# Helical minibinders against a bacterial 5-hydroxyisourate hydrolase

A tryptophan in a loop is the most distinctive residue of this site on 5-hydroxyisourate hydrolase from Bacillaceae. The neighbouring strands and loops present leucines, histidines, tyrosines and a few charges. All structures and binding outcomes described here came from computation, with no experimental measurement.

Target sequence: MPALTTHILDLTHGQPAAGVAVEVFFFGSGAEKKKITQSVTNADGRVSEPLVSADEFKAGEYELLYHIGTYFGQKEMNSEGPPFLNRVSVRVSLSEAEAHYHIPLLISPWGYQVYRGS

Starting binder, 80 residues: SEEERFINLLAATVKRMKINVINAKSDQADELFDNLDILYEAIKRLKYEFDKDNKEHQKKLDELLKKVRKAKRKLREKFQ

This is the structural model for those sequences.
Amino acid sequence: MPALTTHILDLTHGQPAAGVAVEVFFFGSGAEKKKITQSVTNADGRVSEPLVSADEFKAGEYELLYHIGTYFGQKEMNSEGPPFLNRVSVRVSLSEAEAHYHIPLLISPWGYQVYRGS
Amino acid sequence: SEEERFINLLAATVKRMKINVINAKSDQADELFDNLDILYEAIKRLKYEFDKDNKEHQKKLDELLKKVRKAKRKLREKFQ
């Protein structure tokens, strides 16, 4: 059964990114999105529960919104003013054909890498 | 260049993860394997996305892949 999970690695500090707020939105047939989940990464840089469980899964377009500016602000990495990368938005298409979806995210204050993991 | 900056960041990250492997206790092993796998796959992806004709950068990424594989092997030997 499909599920959506994520794992965040702080490249700047070489460690899991604990305490990152993550919001998930689902897009219906129109352009409007509905917030369906929010979570905060644990000490391992993961969410303790899937962002979308198999019971609630619907095929379609999702957006994961990662609040990395707040995370790096707590680590005193932002130099002055608002952070350059405040929120990272990843929009993905999920189908019922897959057993699960995992989204690793690698972050620094000035760049990120996202991809579909195993 | 942006490629060079990212390579330097990855190199520093690999170095820190090697230290984490050296200092690891048994209850940290699974997390370290997962993080090394994520890092390995990210570097492989960057080889595909980076300028394939930049031989210096491609060589540096290959060296980082070798270092991550070595760190994974040491972690296996330590706890398996």

The binder's first helix lay against target L11 and W110, while its second ran from target R46 past H7 and L9 to Y115 and Q113. Each mutant was built on the best design so far, called the reference, and compared with it. Edits always refer to binder residues.

## Mutant 1: N35S

N35S was predicted to make the binder less potent than the reference. On the second helix, N35 had hydrogen-bonded to target H7 and rested against target L9. The mutant could not be docked with confidence. The shorter serine may have missed a bond that this early interface needed.

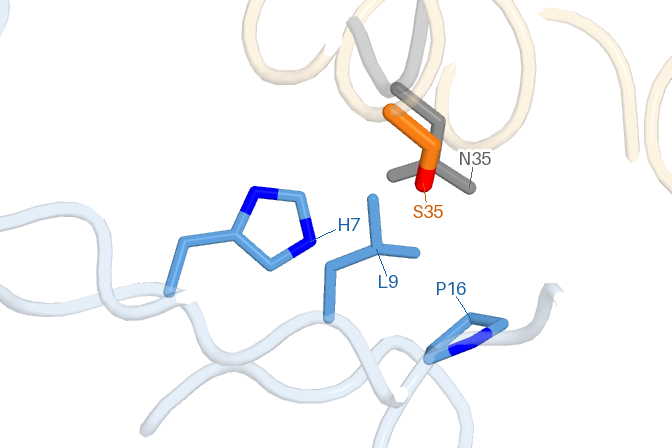
N35S near target H7, L9 and P16, with the old side chain gray, the new one orange and target residues blue. These views use one predicted model apiece and draw its polar contacts as dashes; a bond that most other predictions lack is treated as absent in the text.

## Mutant 2: L46K

The L46K mutant's predicted affinity sank below the reference. L46, late in the second helix, had lain against target Q113, and lysine left the binding mode uncertain. A flexible, charged side chain was perhaps a poor substitute for compact nonpolar packing.

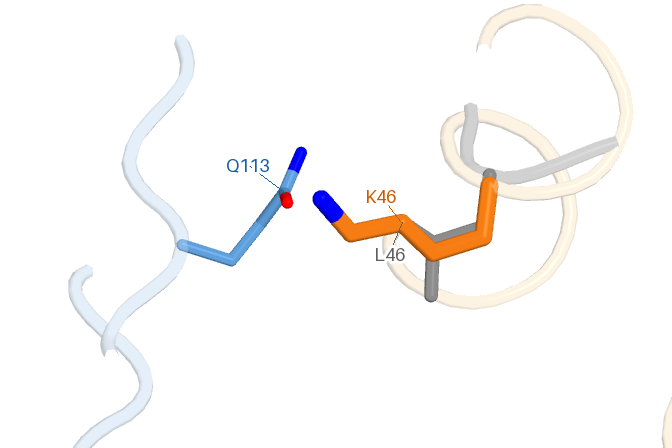
L46K beside target Q113, with the mutant overlaid on the earlier design's pose.

## Mutant 3: R16L+M17W+N35S+R45H

The predicted effect of R16L+M17W+N35S+R45H was to strengthen binding greatly, and this became the reference. On the first helix, L16 gave up arginine's hydrogen bonds to the backbone of target L11 and T12 but stayed against target H13 and G14. W17 extended methionine's contact with target L9 to G14 and Q15. S35 kept target L9 without bonding to H7, and H45 settled on target Y115, whereas arginine had only grazed target Q113.

Binder F6 also reached target W110, binder I38 added target L9 and L106, and binder E31 lost its close charge opposition with target D44. Broader packing plausibly outweighed the lost bonds, though no single edit could be credited. N35S, unfavorable alone, was tolerated in this company.

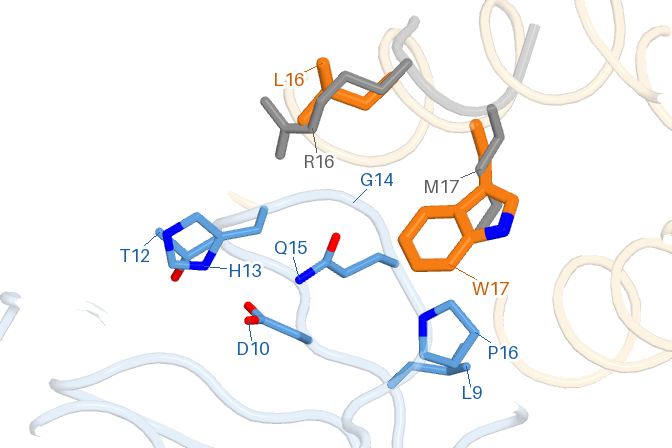
R16L and M17W among target L9, D10 and T12 through P16.

## Mutant 4: L46K

On the new reference, L46K was expected to leave the binder far less potent. Leucine had still been resting on target Q113, and lysine again gave no dependable pose. The gains elsewhere apparently could not offset a charge here.

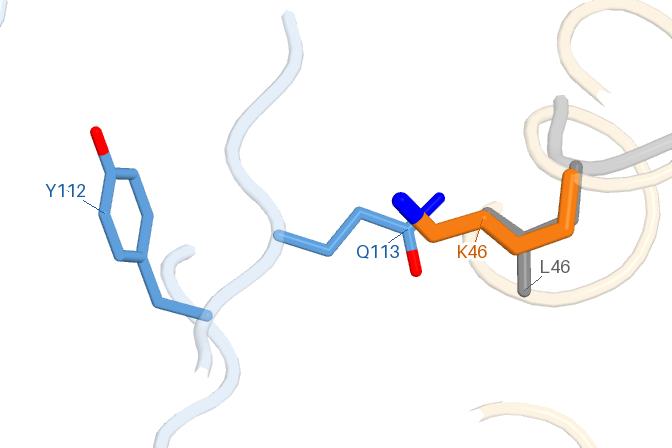
L46K near target Y112 and Q113, superposed on the earlier design's pose.

## Mutant 5: T13G

The T13G mutant's computed affinity fell far below the reference. T13, in the middle of the first helix, had pressed against target L11 and hydrogen-bonded to its backbone. Glycine hardly reached it. Binder W17 picked up target L11, but binder F6 lost target W110 and binder L39 lost target L9. Removing threonine with no other edit to compensate probably left this patch underfilled.

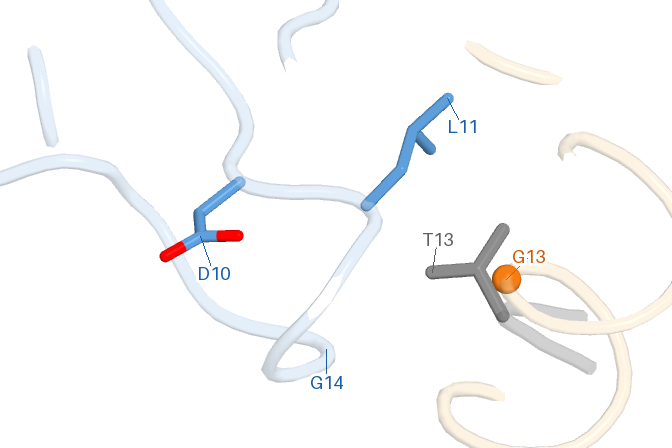
T13G beside target D10, L11 and G14.

## Mutant 6: T13M+N20L+I38F+H45Y

T13M+N20L+I38F+H45Y was predicted to weaken binding severely, and no reliable complex emerged. The edits removed the hydrogen bonds from T13 and N20 to the backbone of target L11 and G14. They also enlarged I38, seated among target H7, L9, P104 and L106, and H45, on target Y115. Lost bonds or crowding could each have been responsible.

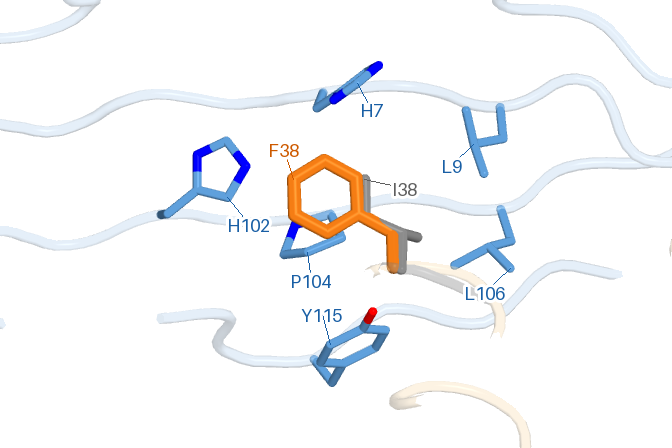
I38F overlaid on the earlier design's pose, among target H7, L9, H102, P104, L106 and Y115.

## Mutant 7: E31D

E31D made the binder much less potent in the prediction. Early in the second helix, E31 had lain against target P16 and D44. Aspartate lost that packing and put its negative charge close to target D44. The longer glutamate presumably offered more contact surface and more freedom to turn its carboxylate away.

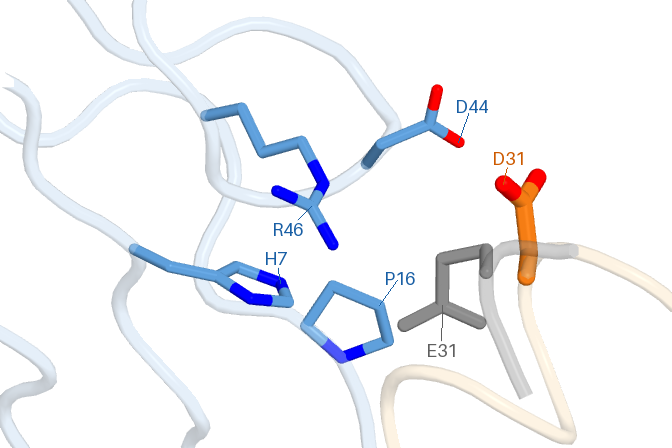
E31D with target H7, P16, D44 and R46.

## Mutant 8: A12H

The A12H mutant's predicted affinity rose above the reference, and the edit was kept. Alanine on the first helix had made no lasting contact, whereas histidine hydrogen-bonded to the backbone of target T12. Its extra reach seemed to add a polar anchor without costing an existing one.

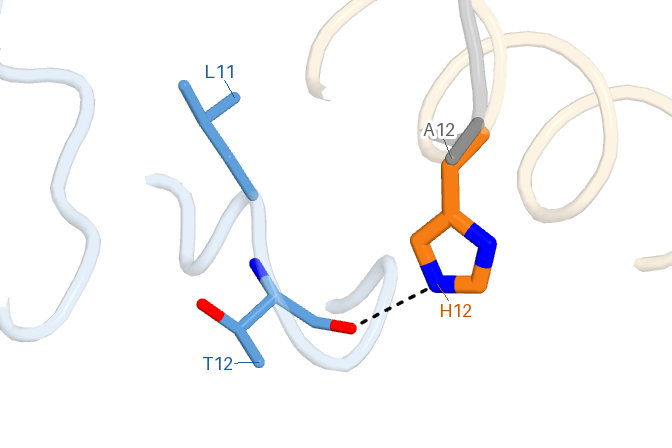
A12H beside target L11 and T12.

## Mutant 9: E31K

The expected effect of E31K was to weaken binding sharply. A positive charge might have seemed a good match for target D44, yet replacing the glutamate that lay against target P16 and D44 left no credible pose. Target R46 was also nearby and may have opposed lysine. Together with E31D, this suggested that charge pairing with target D44 was a poor guide on its own.

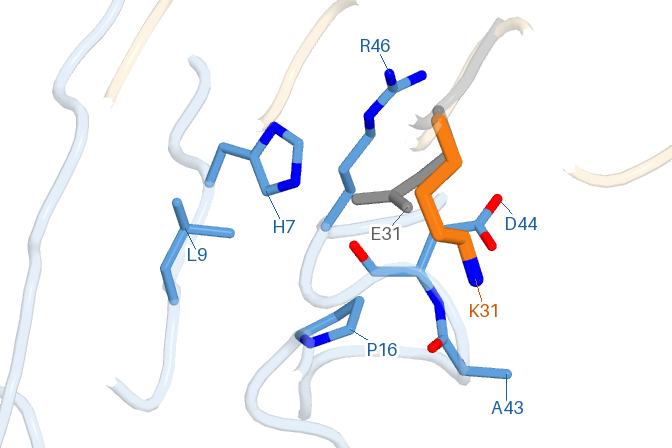
E31K superposed on the earlier design's pose, near target H7, L9, P16, A43, D44 and R46.

## Mutant 10: I38T

I38T was predicted to make the binder more potent, and it was carried forward. In the middle of the second helix, isoleucine had contacted target H7, L9, P104 and L106, with a backbone hydrogen bond to target Y115. Threonine kept only target H7 and L9, but hydrogen-bonded to the histidine.

Binder A42 now supplied a backbone bond and packing to target Y115, while binder S35 and L39 left target L9 and binder E41 left target Y115. A small hydroxyl side chain apparently suited the histidine well enough to repay the lost packing.

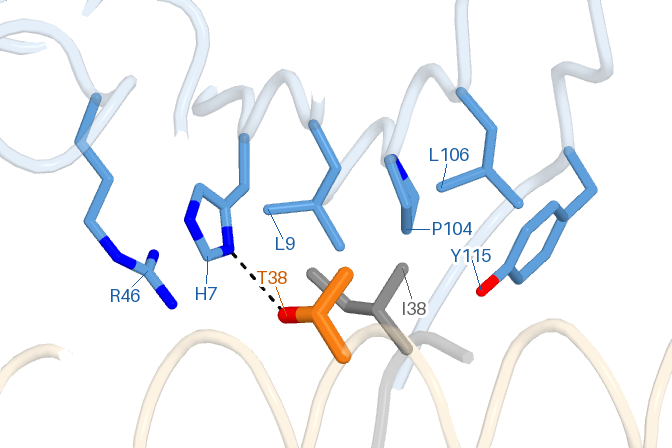
I38T among target H7, L9, R46, P104, L106 and Y115.

## Mutant 11: T13I+E31K+S35N+F50H

Modelled affinity for T13I+E31K+S35N+F50H dropped far below the reference, with no trustworthy placement on the target. Isoleucine lacked the hydroxyl of T13, which had bonded to the backbone of target L11. S35 had only brushed target H7, L9 and P16, and the loop residue F50 had only brushed target Q113. E31K, already damaging alone, was a likely contributor.

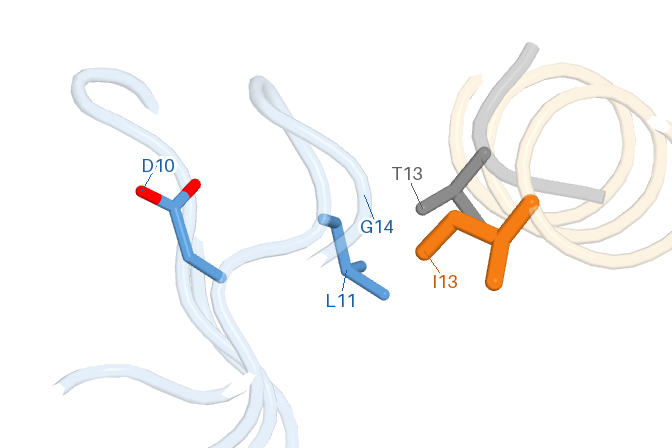
T13I near target D10, L11 and G14.

## Mutant 12: L10Y

L10Y was predicted to leave binding about as it was, so the reference stood. Leucine on the first helix had scarcely met target L11. Tyrosine lay against target L11 and L106 and hydrogen-bonded to target Q113, and the second helix gained contacts with target Y115 and Q113. However, binder F6 lost target L11 and Q113, so tyrosine may largely have taken over its neighbour's job.

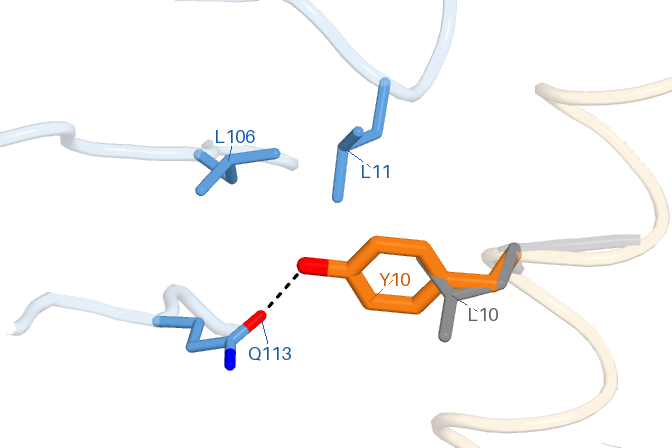
L10Y with target L11, L106 and Q113.

## Mutant 13: R5Y+L16A+D34E+F50L

R5Y+L16A+D34E+F50L was expected to render the binder far less potent. Y5 lost arginine's contact with target W110, A16 kept target G14 but not H13, and L50 lost the faint touch on target Q113. E34 preserved the salt bridge to target R46. Binder F6 also came off target W110 and Y112, and binder L9 off target S108. A loosened first helix was a plausible cause, despite the second helix's gains at target Y115.

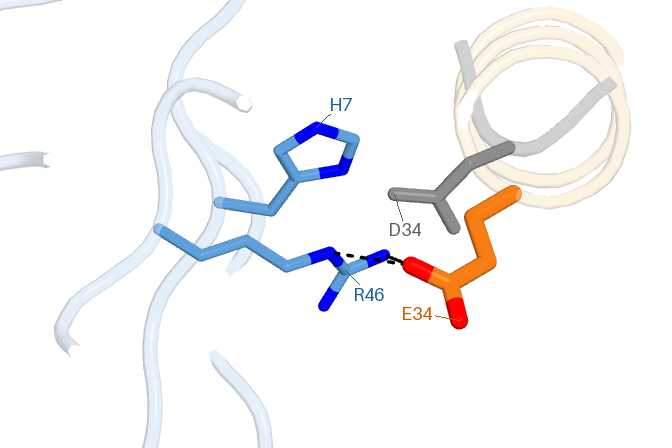
D34E beside target H7 and R46.

## Mutant 14: R5E+E31Y+A42S+H45M

The predicted affinity of R5E+E31Y+A42S+H45M lay far below the reference. Y31 retained target P16 and D44, M45 retained target Y115, and S42 kept alanine's contacts while adding a hydrogen bond to that tyrosine. E5, however, no longer touched target W110, and neither did binder F6 or L9. Arginine can lie favorably across an aromatic ring in a way glutamate cannot, which may explain the retreat, although R5E was never tested alone.

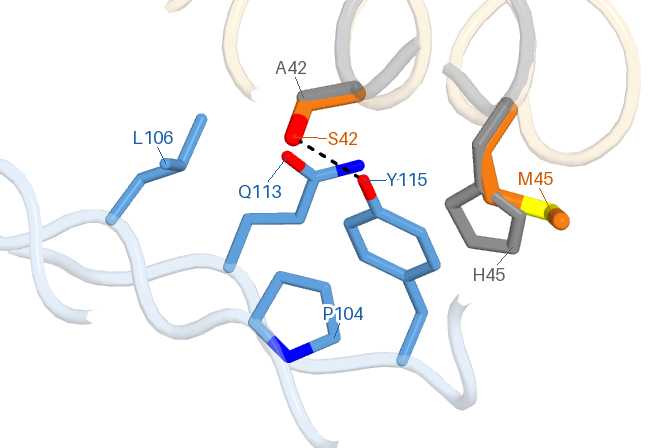
A42S and H45M near target P104, L106, Q113 and Y115.

## Mutant 15: L10A+N20E+L39F+L46F

In the prediction, L10A+N20E+L39F+L46F weakened binding greatly. F39 turned a glancing contact with target L11 into packing, and F46 added target Y115 to leucine's contact with Q113. A10 lost its slight touch on target L11, and E20 lost asparagine's bond to the backbone of target G14, although binder W17 formed one. Binder R5 and F6 both left target W110. The added bulk on the second helix may have displaced the first.

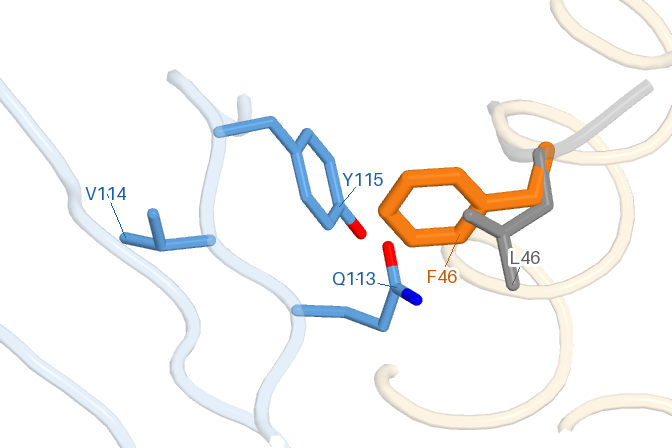
L46F with target Q113, V114 and Y115.

## Mutant 16: L10Y+T13G+K44E+K59R

L10Y+T13G+K44E+K59R was predicted to make the binder more potent, and it became the reference. Y10 again covered target L11 and L106 and bonded to target Q113, as binder F6 withdrew from target L11 and Q113. G13 gave up threonine's bond and packing at target L11, while binder W17 gained contact there. Binder E41 gained packing and a hydrogen bond at target Y115.

Separately, L10Y had been neutral and T13G strongly unfavorable in the predictions. Together, tyrosine may have supplied the missing coverage while glycine made room. K44E on the second helix and K59R on the third had no persistent target contacts, but indirect effects could not be excluded.

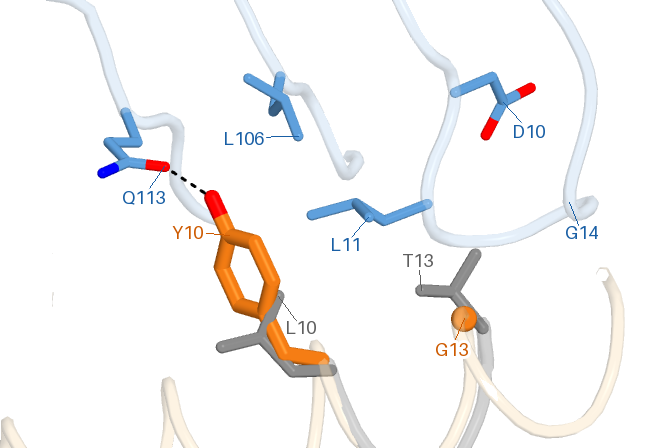
L10Y and T13G among target D10, L11, G14, L106 and Q113.

## Mutant 17: R5K+F6W+E41F+L46K

Computed affinity for R5K+F6W+E41F+L46K sank far below the reference. K5 stayed on target W110, and W6 added target Q113 to phenylalanine's contacts with W110, G111 and Y112. F41 still lay against target Y115, but lost glutamate's hydrogen bonds to target Y115 and S118 and its contact with G117. K46 remained on target Q113. The lost polar network and L46K, twice unfavorable alone, were the likeliest causes.

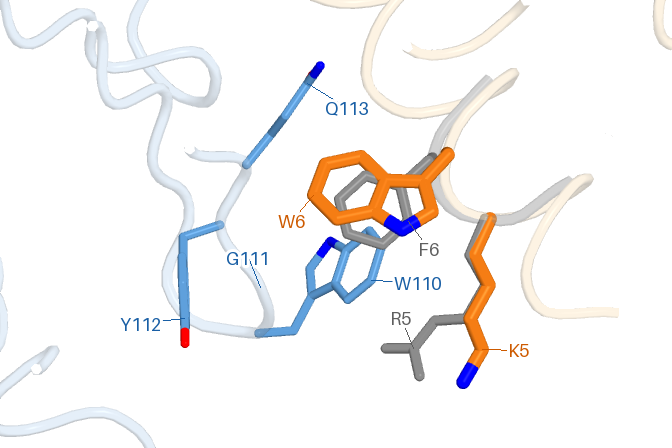
F6W and R5K beside target W110, G111, Y112 and Q113.

## The best design

Mutant 16 was the best overall, with a confidently modelled interface and far stronger predicted binding than the start. It carried L10Y+A12H+T13G+R16L+M17W+N35S+I38T+K44E+R45H+K59R.

Final sequence: SEEERFINLYAHGVKLWKINVINAKSDQADELFDSLDTLYEAIEHLKYEFDKDNKEHQRKLDELLKKVRKAKRKLREKFQ

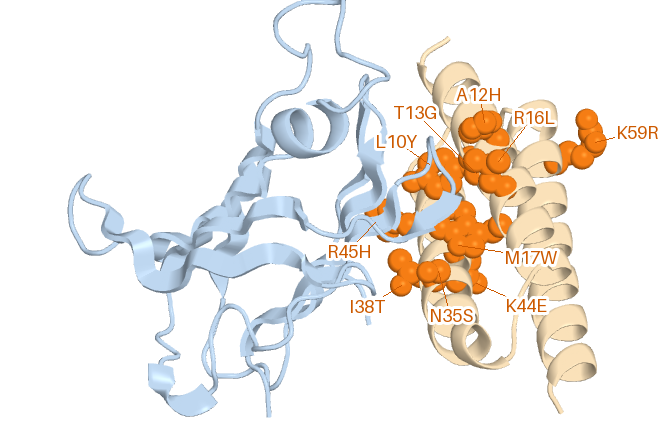
The final complex, with the target pale blue, the binder pale orange and side chains changed from the start as orange spheres.

## What this target wants

On the first helix, the predictions favored keeping target W110 covered, here by an arginine, an aromatic and a leucine at binder positions 5, 6 and 9. They favored aromatics at binder 10 and 17 around target L11, with a leucine at 16 against target H13 and G14, although these gains came only in combinations. Polar side chains at binder 12 and 20 held the backbone of target T12 and G14.

On the second helix, they favored glutamate at binder 31, an acid at 34 facing target R46, and a small hydrogen-bonding residue at 38 for target H7. Around target Y115 and Q113, the preferred binder set was a bonding glutamate at 41, a small residue at 42, histidine at 45 and leucine at 46.

The predictions argued against lysine at binder 46, aspartate or lysine at 31, and glycine at 13 without supporting edits. Added contacts elsewhere never rescued a mutant whose first helix had lost ground on target W110.